Tuning a nanobody against S-adenosylmethionine decarboxylase

The target is the S-adenosylmethionine decarboxylase proenzyme of Rhodothalassium salexigens, the precursor of an enzyme of polyamine synthesis. The site is a patch of strands and loops that mixes aromatic and charged side chains.

Target sequence: MRYSKTEQLAVAGDTVTVLDAKTTASPEPVDPNAPRLDATSPGGDFIVEGGLAYAGHHLIADFFGAEKLNDIDAIEAAMRDAAEAAGATLLGVKLHHFSPYEGVTGIALLAESHISIHTWPERGFAALDVFMCGGTEPMRAIEVLRERLKPAHVTLAEHKRGVTT

Starting nanobody: QVQLVETGGGLVQAGGSLRLSCVASGGINSDYIIGWFRQAPGKERDFVAGIALYNGTTYYQDSVKGRFTISRDNAKNTVYLQMNSLKPEDTAVYYCKADLRRGFSRKAVEEVWGRGTLVTVSS

Modelled complex:
């Protein structure tokens, strides 16, 4: 069964995707007819898809039954690798560990916006968000984080930001 | 009201083993994290190991990883600390702590401590 059992909202292109550990996860397919992102043009980083123009994708991910949620070093490495996989420019990572067992909160600051994470190791829960403007692939960041933290289930919502008609 | 009683402390030679028990009564449930802390003479109380009752996740101070193992027996409402390869610097009073965590809040609603059990490791 594929991950992409997606229900699109009628407005603004919001989607919700559910992934679990038994399913071979696939990101949503790249539309080969979508206009290319122009990451080299100042102010030209709008994404045009399906008649919509928008500034970026905001992915909100909930990880359930995840591992290593109290391991600040593993989380930092995963966030750095997620930014790289998405093609983002990492400006810095700031994480705070709520010692000794109350989890991690933090952010990877990107030129393209951010990746944030908040963990509750005692519940196996992580709340993540990935906001990235054009010239990036934010779904690849989610896949790296999923591989490293190994959640049993993921819910994923996608919001287009800065939508114009 | 949750109450905690530690047992299993004593005198042991370096390289030896002890198992501490923390028996909980008075309504412990899966919303608790149970931890072991220790206080050496003249030192502050330090975290040793913990276990979340919701999902069984365990936590260890770096200095005890690989030597100490925390576990639980749900039928007996007991959390154990198996201490192997003991060193003189492990000498301390060991305390059991129960932290009530409701939902996804990081704020503790209730903290309960046991009376402690002395572990002495002779060289």
């Amino acid at each position: 069964m594929r991950y992409s059992k997606t229900e699109q909202l009628a407005v603004a292109g919001d989607t919700v995707t559910v992934l679990d550990a038994k399913t071979t996860a696939s990101p949503e397919p790249v539309d080969p007819n979508a206009p290319r992102l122009d990451a080299t043009s100042p102010g030209g980083d709008f994404i045009v898809e399906g008649g919509l123009a928008y500034a970026g994708h905001h992915l909100i991910a909930d990880f359930f039954g995840a591992e290593k949620l109290n391991d600040i070093d593993a989380i930092e490495a995963a966030m750095r690798d997620a930014a790289e996989a998405a093609g983002a420019t990492l400006l810095g990572v700031k994480l705070h560990h709520f010692s000794p067992y109350e989890g991690v909160t933090g952010i990877a600051l990107l030129a393209e916006s951010h990746i944030s994470i908040h963990t509750w190791p005692e519940r196996g829960f992580a709340a993540l968000d990935v906001f990235m403007c054009g010239g990036t692939e934010p779904m690849r960041a989610i896949e790296v984080l999923r591989e490293r933290l190994k959640p049993a289930h993921v819910t994923l919502a996608e919001h287009k930001r800065g939508v114009t008609t | 009201q949750v109450q905690l009683v530690e047992t299993g402390g004593g005198l042991v030679q370096a390289g030896g083993s002890l198992r501490l028990s923390c028996v909980a009564s008075g309504g412990i449930n899966s919303d608790y994290i149970i931890g072991w802390f220790r206080q050496a003479p003249g030192k502050e109380r330090d975290f040793v190991a913990g276990i979340a009752l919701y999902n069984g996740t365990t936590y260890y101070q770096d200095s005890v990883k690989g030597r100490f193992t925390i576990s639980r027996d749900n039928a007996k409402n007991t959390v154990y600390l198996q201490m192997n390869s003991l060193k003189p610097e492990d000498t301390a009073v060991y305390y059991c702590k129960a932290d009530l965590r409701r939902g996804f809040s990081r704020k503790a609603v209730e903290e309960v401590w046991g009376r402690g059990t002395l572990v002495t490791v002779s060289s």

Residues are numbered sequentially along each chain, with no antibody numbering scheme. The target's strands present Phe98, Trp120 and Phe125, while its loops present Asn70, Pro100, Tyr101, Glu102, Pro121, Glu122 and Arg123. The binder meets them with all three CDR loops and its framework residue Phe47.

All structures and binding changes here are computed predictions, and none is measured. Each trial mutates the best design so far, called the parent sequence, and is compared with it.

1. Is D31S/F104L something I'd regret ordering, binding-wise? Prediction: Probably; modelled binding gets worse. In the parent sequence, binder Asp31 forms a salt bridge with target Arg123, and binder Phe104 rests against target Trp120, Arg123 and Phe125. Serine gives up the charge and leucine gives up the ring, but the variant cannot be placed reliably on the target, and neither mutation can be blamed alone. Both are dropped.

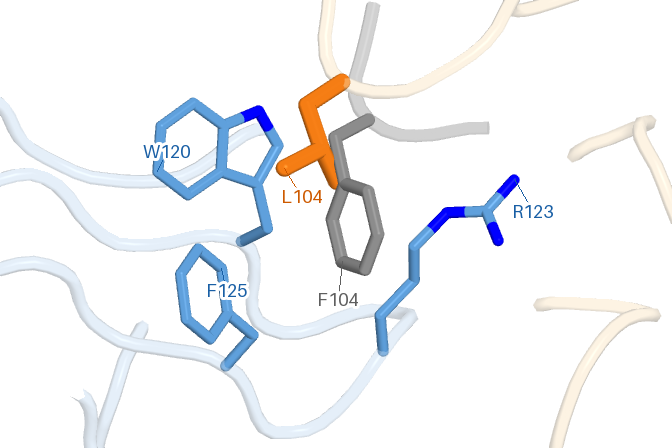
F104L beside target Trp120, Arg123 and Phe125, with the old side chain in gray, the new one in orange and the target's residues in blue. The close-ups each come from a single predicted structure, whose polar contacts are dashed; the text goes by what most predictions agree on, which may be fewer bonds.

2. I need a binder at least as good as the parent sequence. Does Y59H/F104N clear that bar? Prediction: No, it is expected to fall far short. Binder Tyr59, in CDR2, lies against target Asn70, Tyr101 and Pro121, while binder Phe104, in CDR3, covers target Trp120 and Phe125. Smaller, more polar residues plausibly weaken both patches at once, though there is no dependable structure of the variant to confirm this.

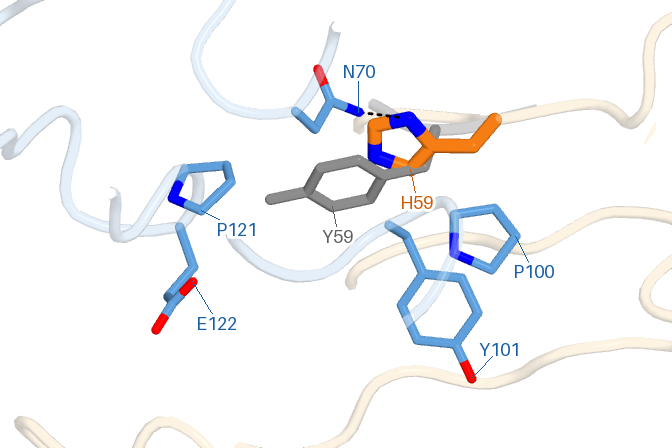
Y59H with target Asn70, Pro100, Tyr101, Pro121 and Glu122.

3. Assuming the Y59F variant were built, would it beat the parent sequence at binding the target? Prediction: Most likely, yes. Binder Phe59 keeps the ring's contacts with target Asn70, Tyr101 and Pro121, and loses the hydrogen bond to the backbone of target Glu122. A hydroxyl must shed water to enter an interface, and this one's hydrogen bond may not repay that cost. Y59F is carried forward.

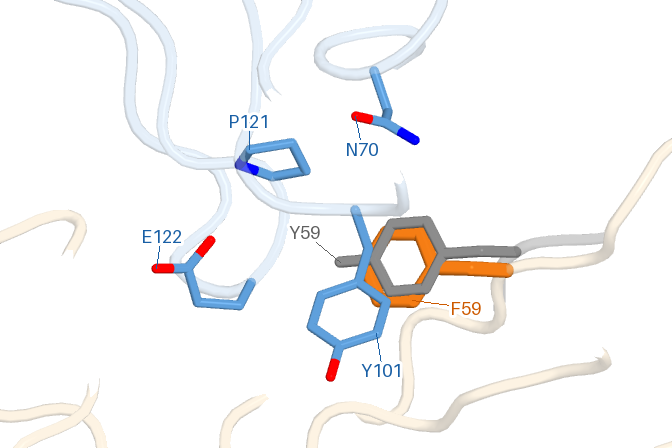
Y59F with target Asn70, Tyr101, Pro121 and Glu122.

4. Would I regret ordering N55R/R102H? Prediction: Not really; computed binding is about the same. In CDR2, binder Asn55 hydrogen-bonds to the backbone of target Pro121 and Glu122, whereas arginine leans on target Arg123 and Gly124. In CDR3, binder Arg102 only grazes target Arg123, and histidine makes no lasting contact. A backbone hydrogen bond to target Arg123 also passes from binder Arg101 to binder Gly103. Gains and losses may cancel, and the parent sequence stays.

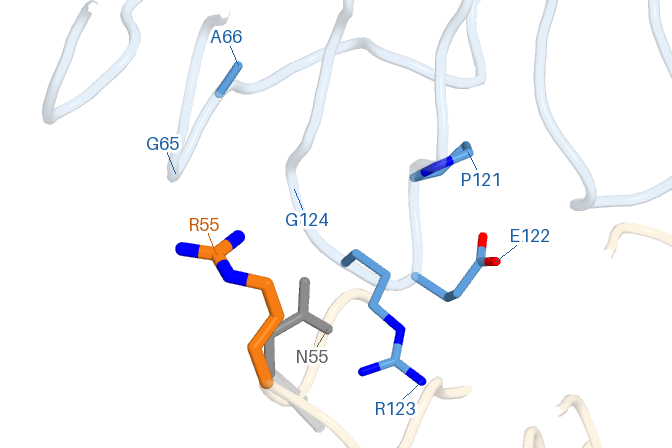
N55R with target Pro121, Glu122, Arg123 and Gly124.

5. Is the Y54V variant at least as good as the parent sequence? Prediction: No, its modelled binding falls short. Binder Tyr54, in CDR2, lies along target Arg123, but the short valine only brushes target Glu122. Despite some new contacts nearby, binder Asp31 loses its salt bridge to target Arg123, and binder Asn55 loses its hydrogen bond to target Pro121. Aromatic rings pair well with arginine, and this one may also hold it in place for other partners.

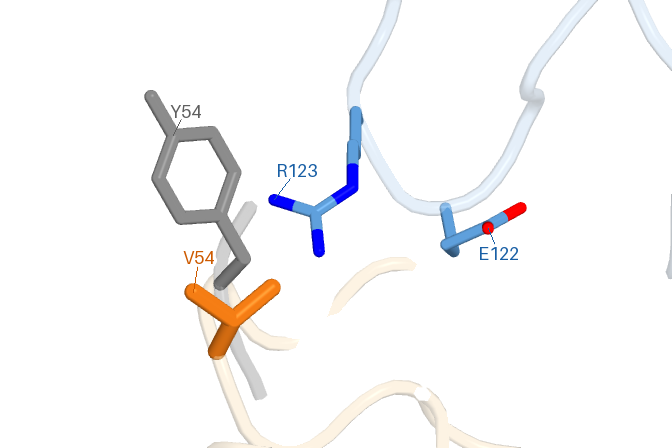
Y54V with target Glu122 and Arg123.

6. If R101D were built, would it outdo the parent sequence? Prediction: Probably not; it is expected to bind less well. Binder Arg101, in CDR3, forms a salt bridge with target Glu102. Aspartate keeps the backbone hydrogen bond to target Arg123, but loses the bridge and brings a negative charge close to target Glu122. Repulsion from this acidic part of the site is a likely cause.

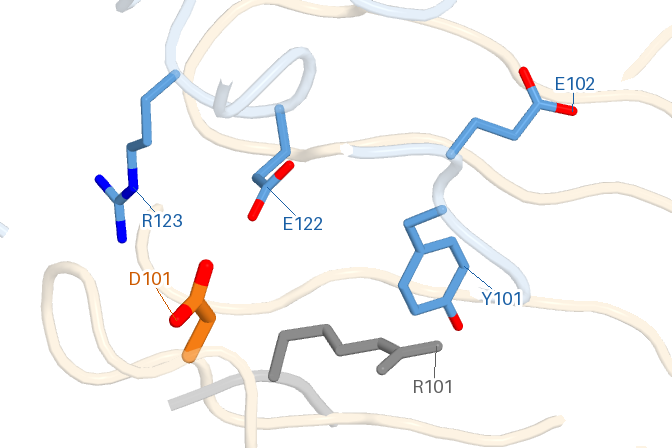
R101D with target Tyr101, Glu102, Glu122 and Arg123.

7. Is D99F a mutation I'd be sorry to order? Prediction: Probably; computed binding weakens. Binder Asp99, in CDR3, hydrogen-bonds to target Tyr101. Phenylalanine touches that tyrosine but cannot make the bond, and binder Ile33 loses its own contact with it. Although CDR2 gains contacts, including a hydrogen bond from binder Thr57 to the backbone of target Pro121, the result suggests that the tyrosine is better served by a polar partner here.

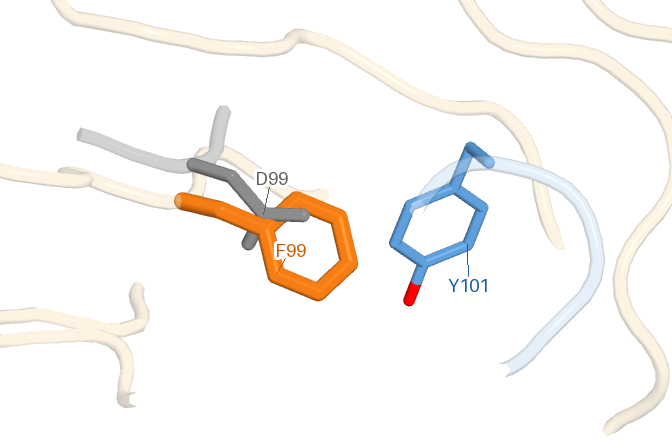
D99F with target Tyr101.

8. With the parent sequence as the bar, does A52R clear it? Prediction: No, modelled binding falls far below it. Binder Ala52, in CDR2, sets its methyl group against target Glu122. Arginine might seem a natural partner for glutamate, yet no reliable bound arrangement emerges. A reasonable inference is that the space fits alanine and has no room for a long side chain, whatever its charge.

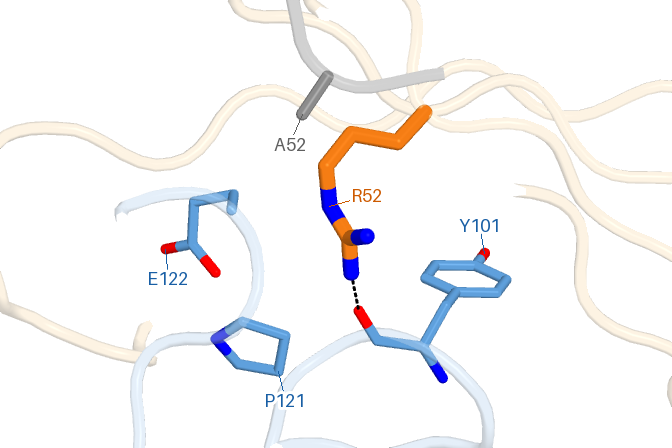
A52R with target Tyr101, Pro121 and Glu122.

9. Supposing F104I were made, would it bind better than the parent sequence? Prediction: Probably not; they are expected to be about even. Binder Ile104 keeps both the backbone hydrogen bond and the packing with target Trp120, while losing the phenylalanine's contacts with target Arg123 and Phe125. A nonpolar side chain without a ring appears sufficient here. With no gain, the mutation is left behind.

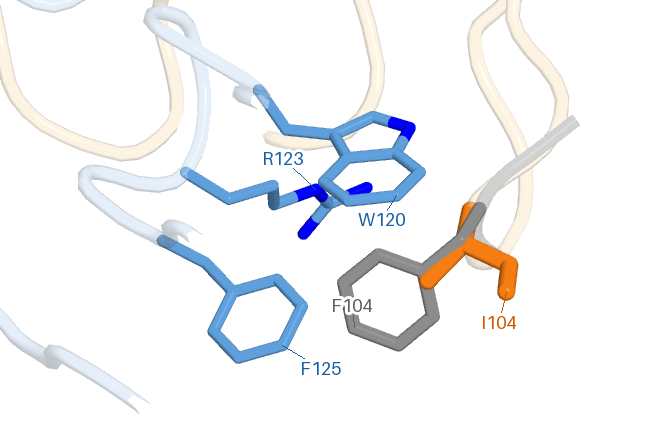
F104I with target Trp120, Arg123 and Phe125.

10. Would ordering A52V/F59I be cause for regret? Prediction: Probably; computed binding gets far worse. Binder Ala52 sits against target Glu122, and binder Phe59 spans target Asn70, Tyr101 and Pro121. Valine may crowd the first spot, and isoleucine may fail to replace the flat ring at the second. The variant's position on the target is uncertain, and the two effects cannot be separated.

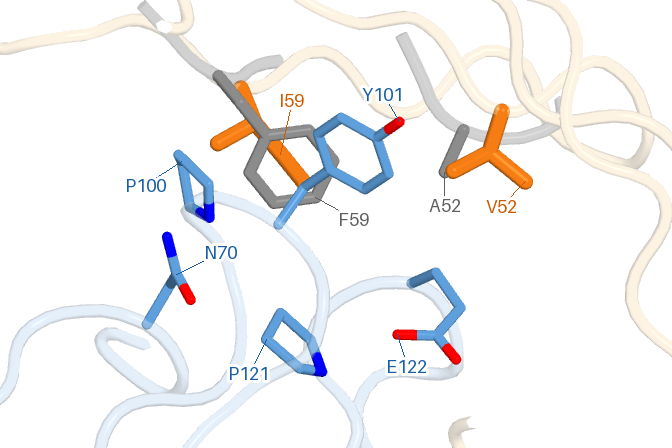
A52V/F59I with target Asn70, Pro100, Tyr101, Pro121 and Glu122.

11. I want nothing weaker than the parent sequence. Does G103F/F104L qualify? Prediction: Yes, and it is expected to surpass it. Binder Gly103 hardly reaches target Arg123, whereas phenylalanine settles against it. Next door, binder Leu104 stays on target Trp120 and Phe125, without the former contact with target Arg123 or backbone hydrogen bond to target Trp120. Sharing this surface between two side chains may give a better fit. The credit belongs to the pair, and both are carried forward.

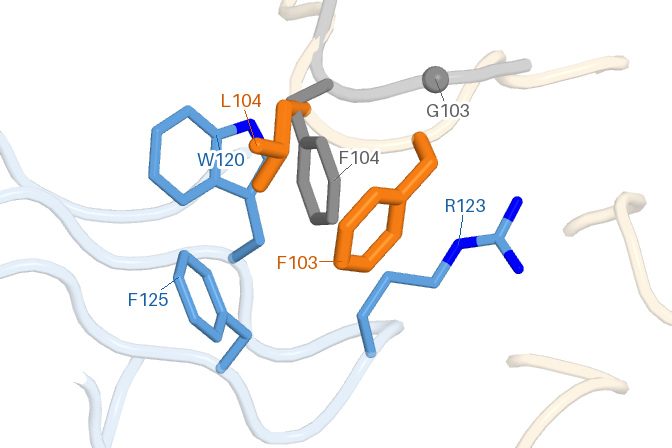
G103F/F104L with target Trp120, Arg123 and Phe125.

12. Once built, would L100R beat the parent sequence? Prediction: Probably not; its modelled binding is weaker. Neither leucine nor arginine at this CDR3 position makes a stable contact with the target, so the contacts do not explain the loss. An effect on the shape of the binder's loop is possible, but that is a guess.

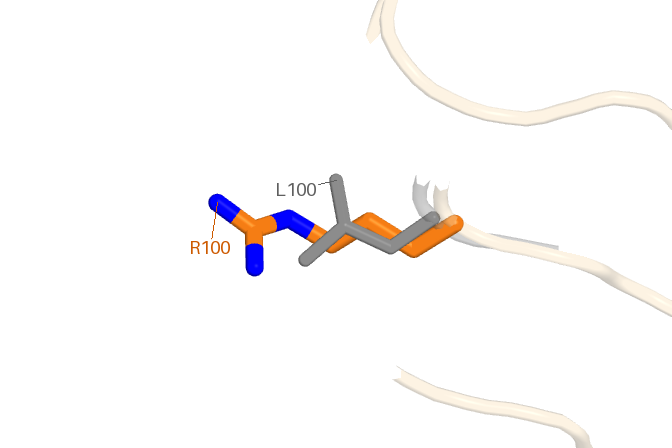
L100R, with no target residue close enough to be drawn.

13. Is D99E something I'd regret ordering? Prediction: No, it improves computed binding. Binder Glu99 retains the hydrogen bond to target Tyr101 and now also nestles against that residue, while binder Phe103 gains contact with target Phe125. The extra methylene seems to add packing without sacrificing the polar interaction, which phenylalanine could not do in trial 7. D99E joins the parent sequence.

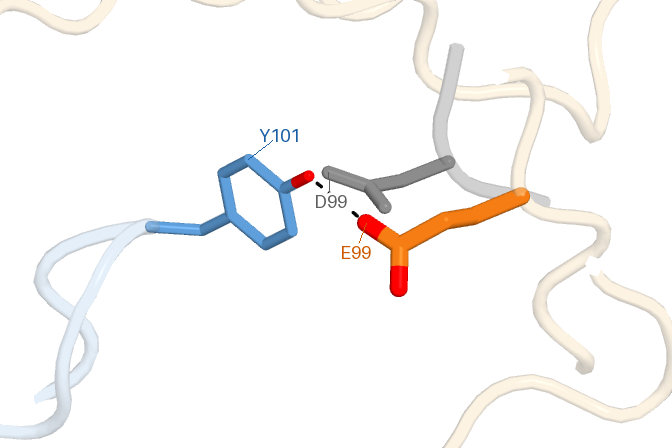
D99E with target Tyr101.

14. Does T57M/R101F at least match the parent sequence? Prediction: Yes, and its modelled binding is stronger. In CDR2, binder Met57 trades threonine's hydrogen bond to the backbone of target Pro121 for packing against target Asn70 and Pro121. In CDR3, binder Phe101 does what the arginine does in this parent, touching target Tyr101 and hydrogen-bonding through its backbone to target Arg123. The earlier salt bridge to target Glu102 is already absent, so the charge may be dispensable. Neither mutation is tested alone, and both are kept.

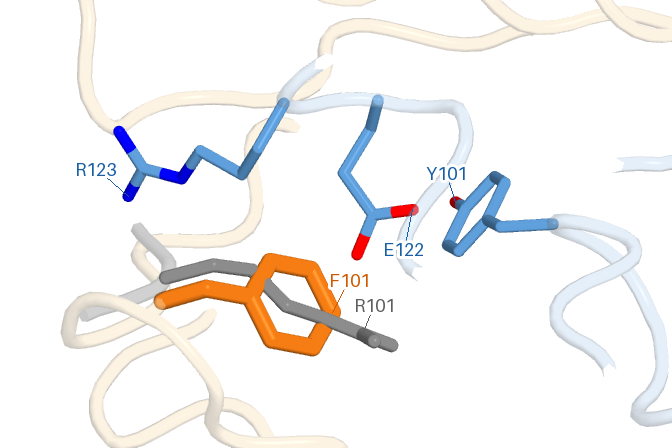
R101F with target Tyr101, Glu122 and Arg123.

15. If F59Y/L104F were made, would it bind more tightly than the parent sequence? Prediction: Probably not; it is expected to fall short. Both mutations restore starting residues. Binder Tyr59 regains its hydrogen bond to the backbone of target Glu122, but loses the packing that phenylalanine has with target Pro121 and Glu122. Binder Phe104 meets target Trp120 and Phe125, just as leucine does. Trial 3 points toward the hydroxyl as a cost, though the larger residue at binder position 104 could contribute.

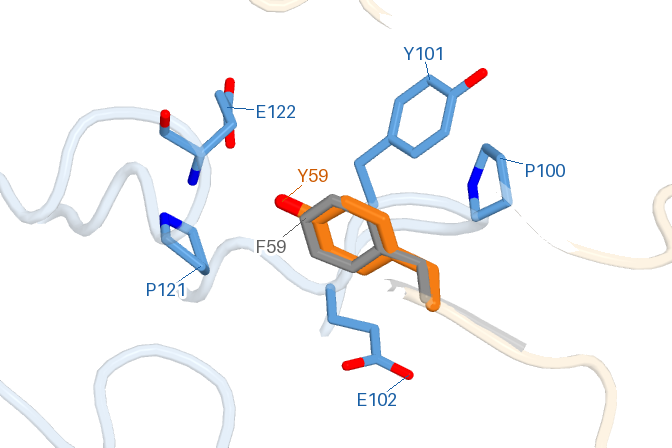
F59Y with target Pro100, Tyr101, Glu102, Pro121 and Glu122.

16. Would I be sorry to have ordered Y54H/R106E? Prediction: Probably; modelled binding drops sharply. Binder Tyr54 flanks target Arg123. Binder Arg106, in CDR3, lies against target Phe98 and Trp120 and hydrogen-bonds to target Thr105 and the backbone of target Thr119. Glutamate cannot donate such bonds and is a poor partner for aromatic faces, while histidine offers a smaller ring than tyrosine. Either could matter, and the variant yields no trustworthy complex to inspect.

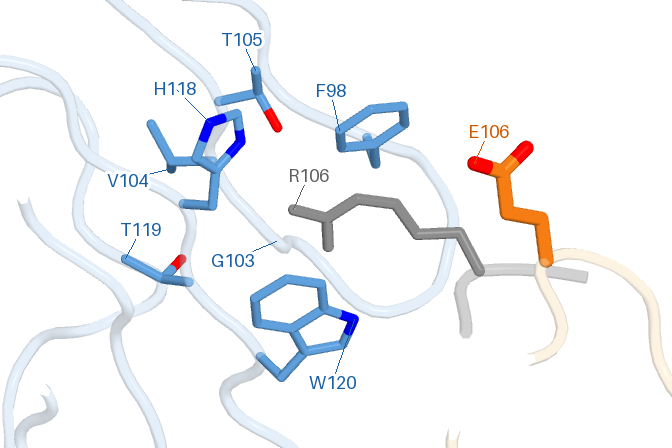
R106E, laid onto the earlier design's pose, with target Phe98, Thr105, Thr119 and Trp120.

17. I need to equal the parent sequence or better it. Does D31Y/N55R manage that? Prediction: No, computed binding falls far short. Binder Tyr31, in CDR1, replaces the salt bridge to target Arg123 with a glancing contact. Binder Arg55 loses asparagine's hydrogen bonds to the backbone of target Pro121 and Glu122, and merely skims target Gly65 and Arg123. N55R is tolerated in trial 4, which casts suspicion on D31Y, but both the parent and the accompanying mutation differ there.

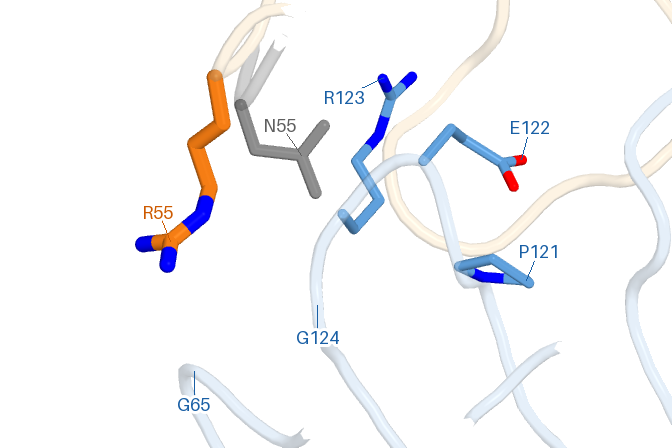
N55R with target Gly65, Pro121, Glu122, Arg123 and Gly124.

18. Assuming F103P were built, would it beat the parent sequence? Prediction: Probably not; their modelled binding is about even. Binder Pro103 stays against target Arg123 but loses the phenylalanine's contact with target Phe125. Perhaps the arginine contact is the useful one, or proline's rigidity offsets the lost surface. The parent sequence keeps its phenylalanine.

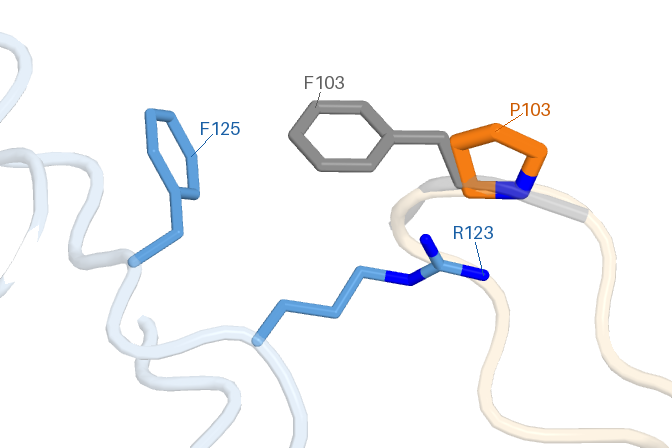
F103P with target Arg123 and Phe125.

The best design overall comes from trial 14 and carries T57M/Y59F/D99E/R101F/G103F/F104L. It is predicted to bind far better than the starting nanobody, and its interface is modelled with confidence.

Final sequence: QVQLVETGGGLVQAGGSLRLSCVASGGINSDYIIGWFRQAPGKERDFVAGIALYNGMTFYQDSVKGRFTISRDNAKNTVYLQMNSLKPEDTAVYYCKAELFRFLSRKAVEEVWGRGTLVTVSS

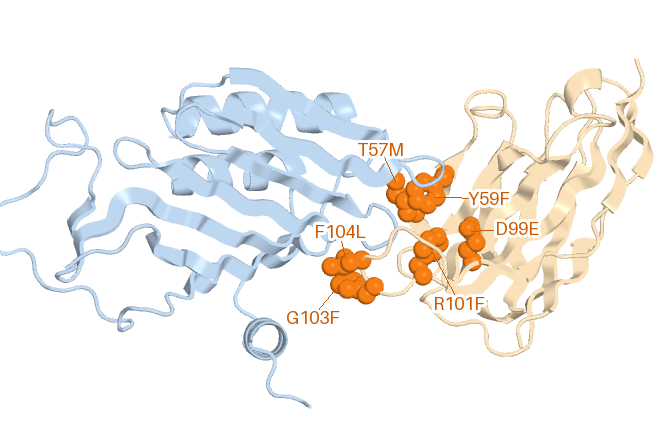
The whole final complex, with the target in pale blue, the binder in pale orange and the side chains that differ from the start as orange spheres.

The predictions favor a binder that covers this site with nonpolar side chains while keeping selected polar anchors. Around target Tyr101 and Pro121, that means binder Met57, Phe59 and Phe101 alongside the unvaried Ile33 and Phe47, with binder Glu99 hydrogen-bonding to the tyrosine and binder Asn55 to the target's backbone. Target Arg123 is best served by an acid at binder position 31, a tyrosine at 54 and either phenylalanine or proline at 103. On the target's aromatic strands, the favored binder residues are a nonpolar one such as leucine at 104 and arginine at 106, although that arginine is only ever changed as part of a pair.

In the binder, the predictions argue against bulk at 52, a small side chain at 54, a hydroxyl on the ring at 59, a nonpolar ring at 99, arginine at 100 and a negative charge at 101. On the less direct evidence of paired mutations, they also discourage removing the acid at 31, placing a polar residue at 104 and reversing the charge at 106.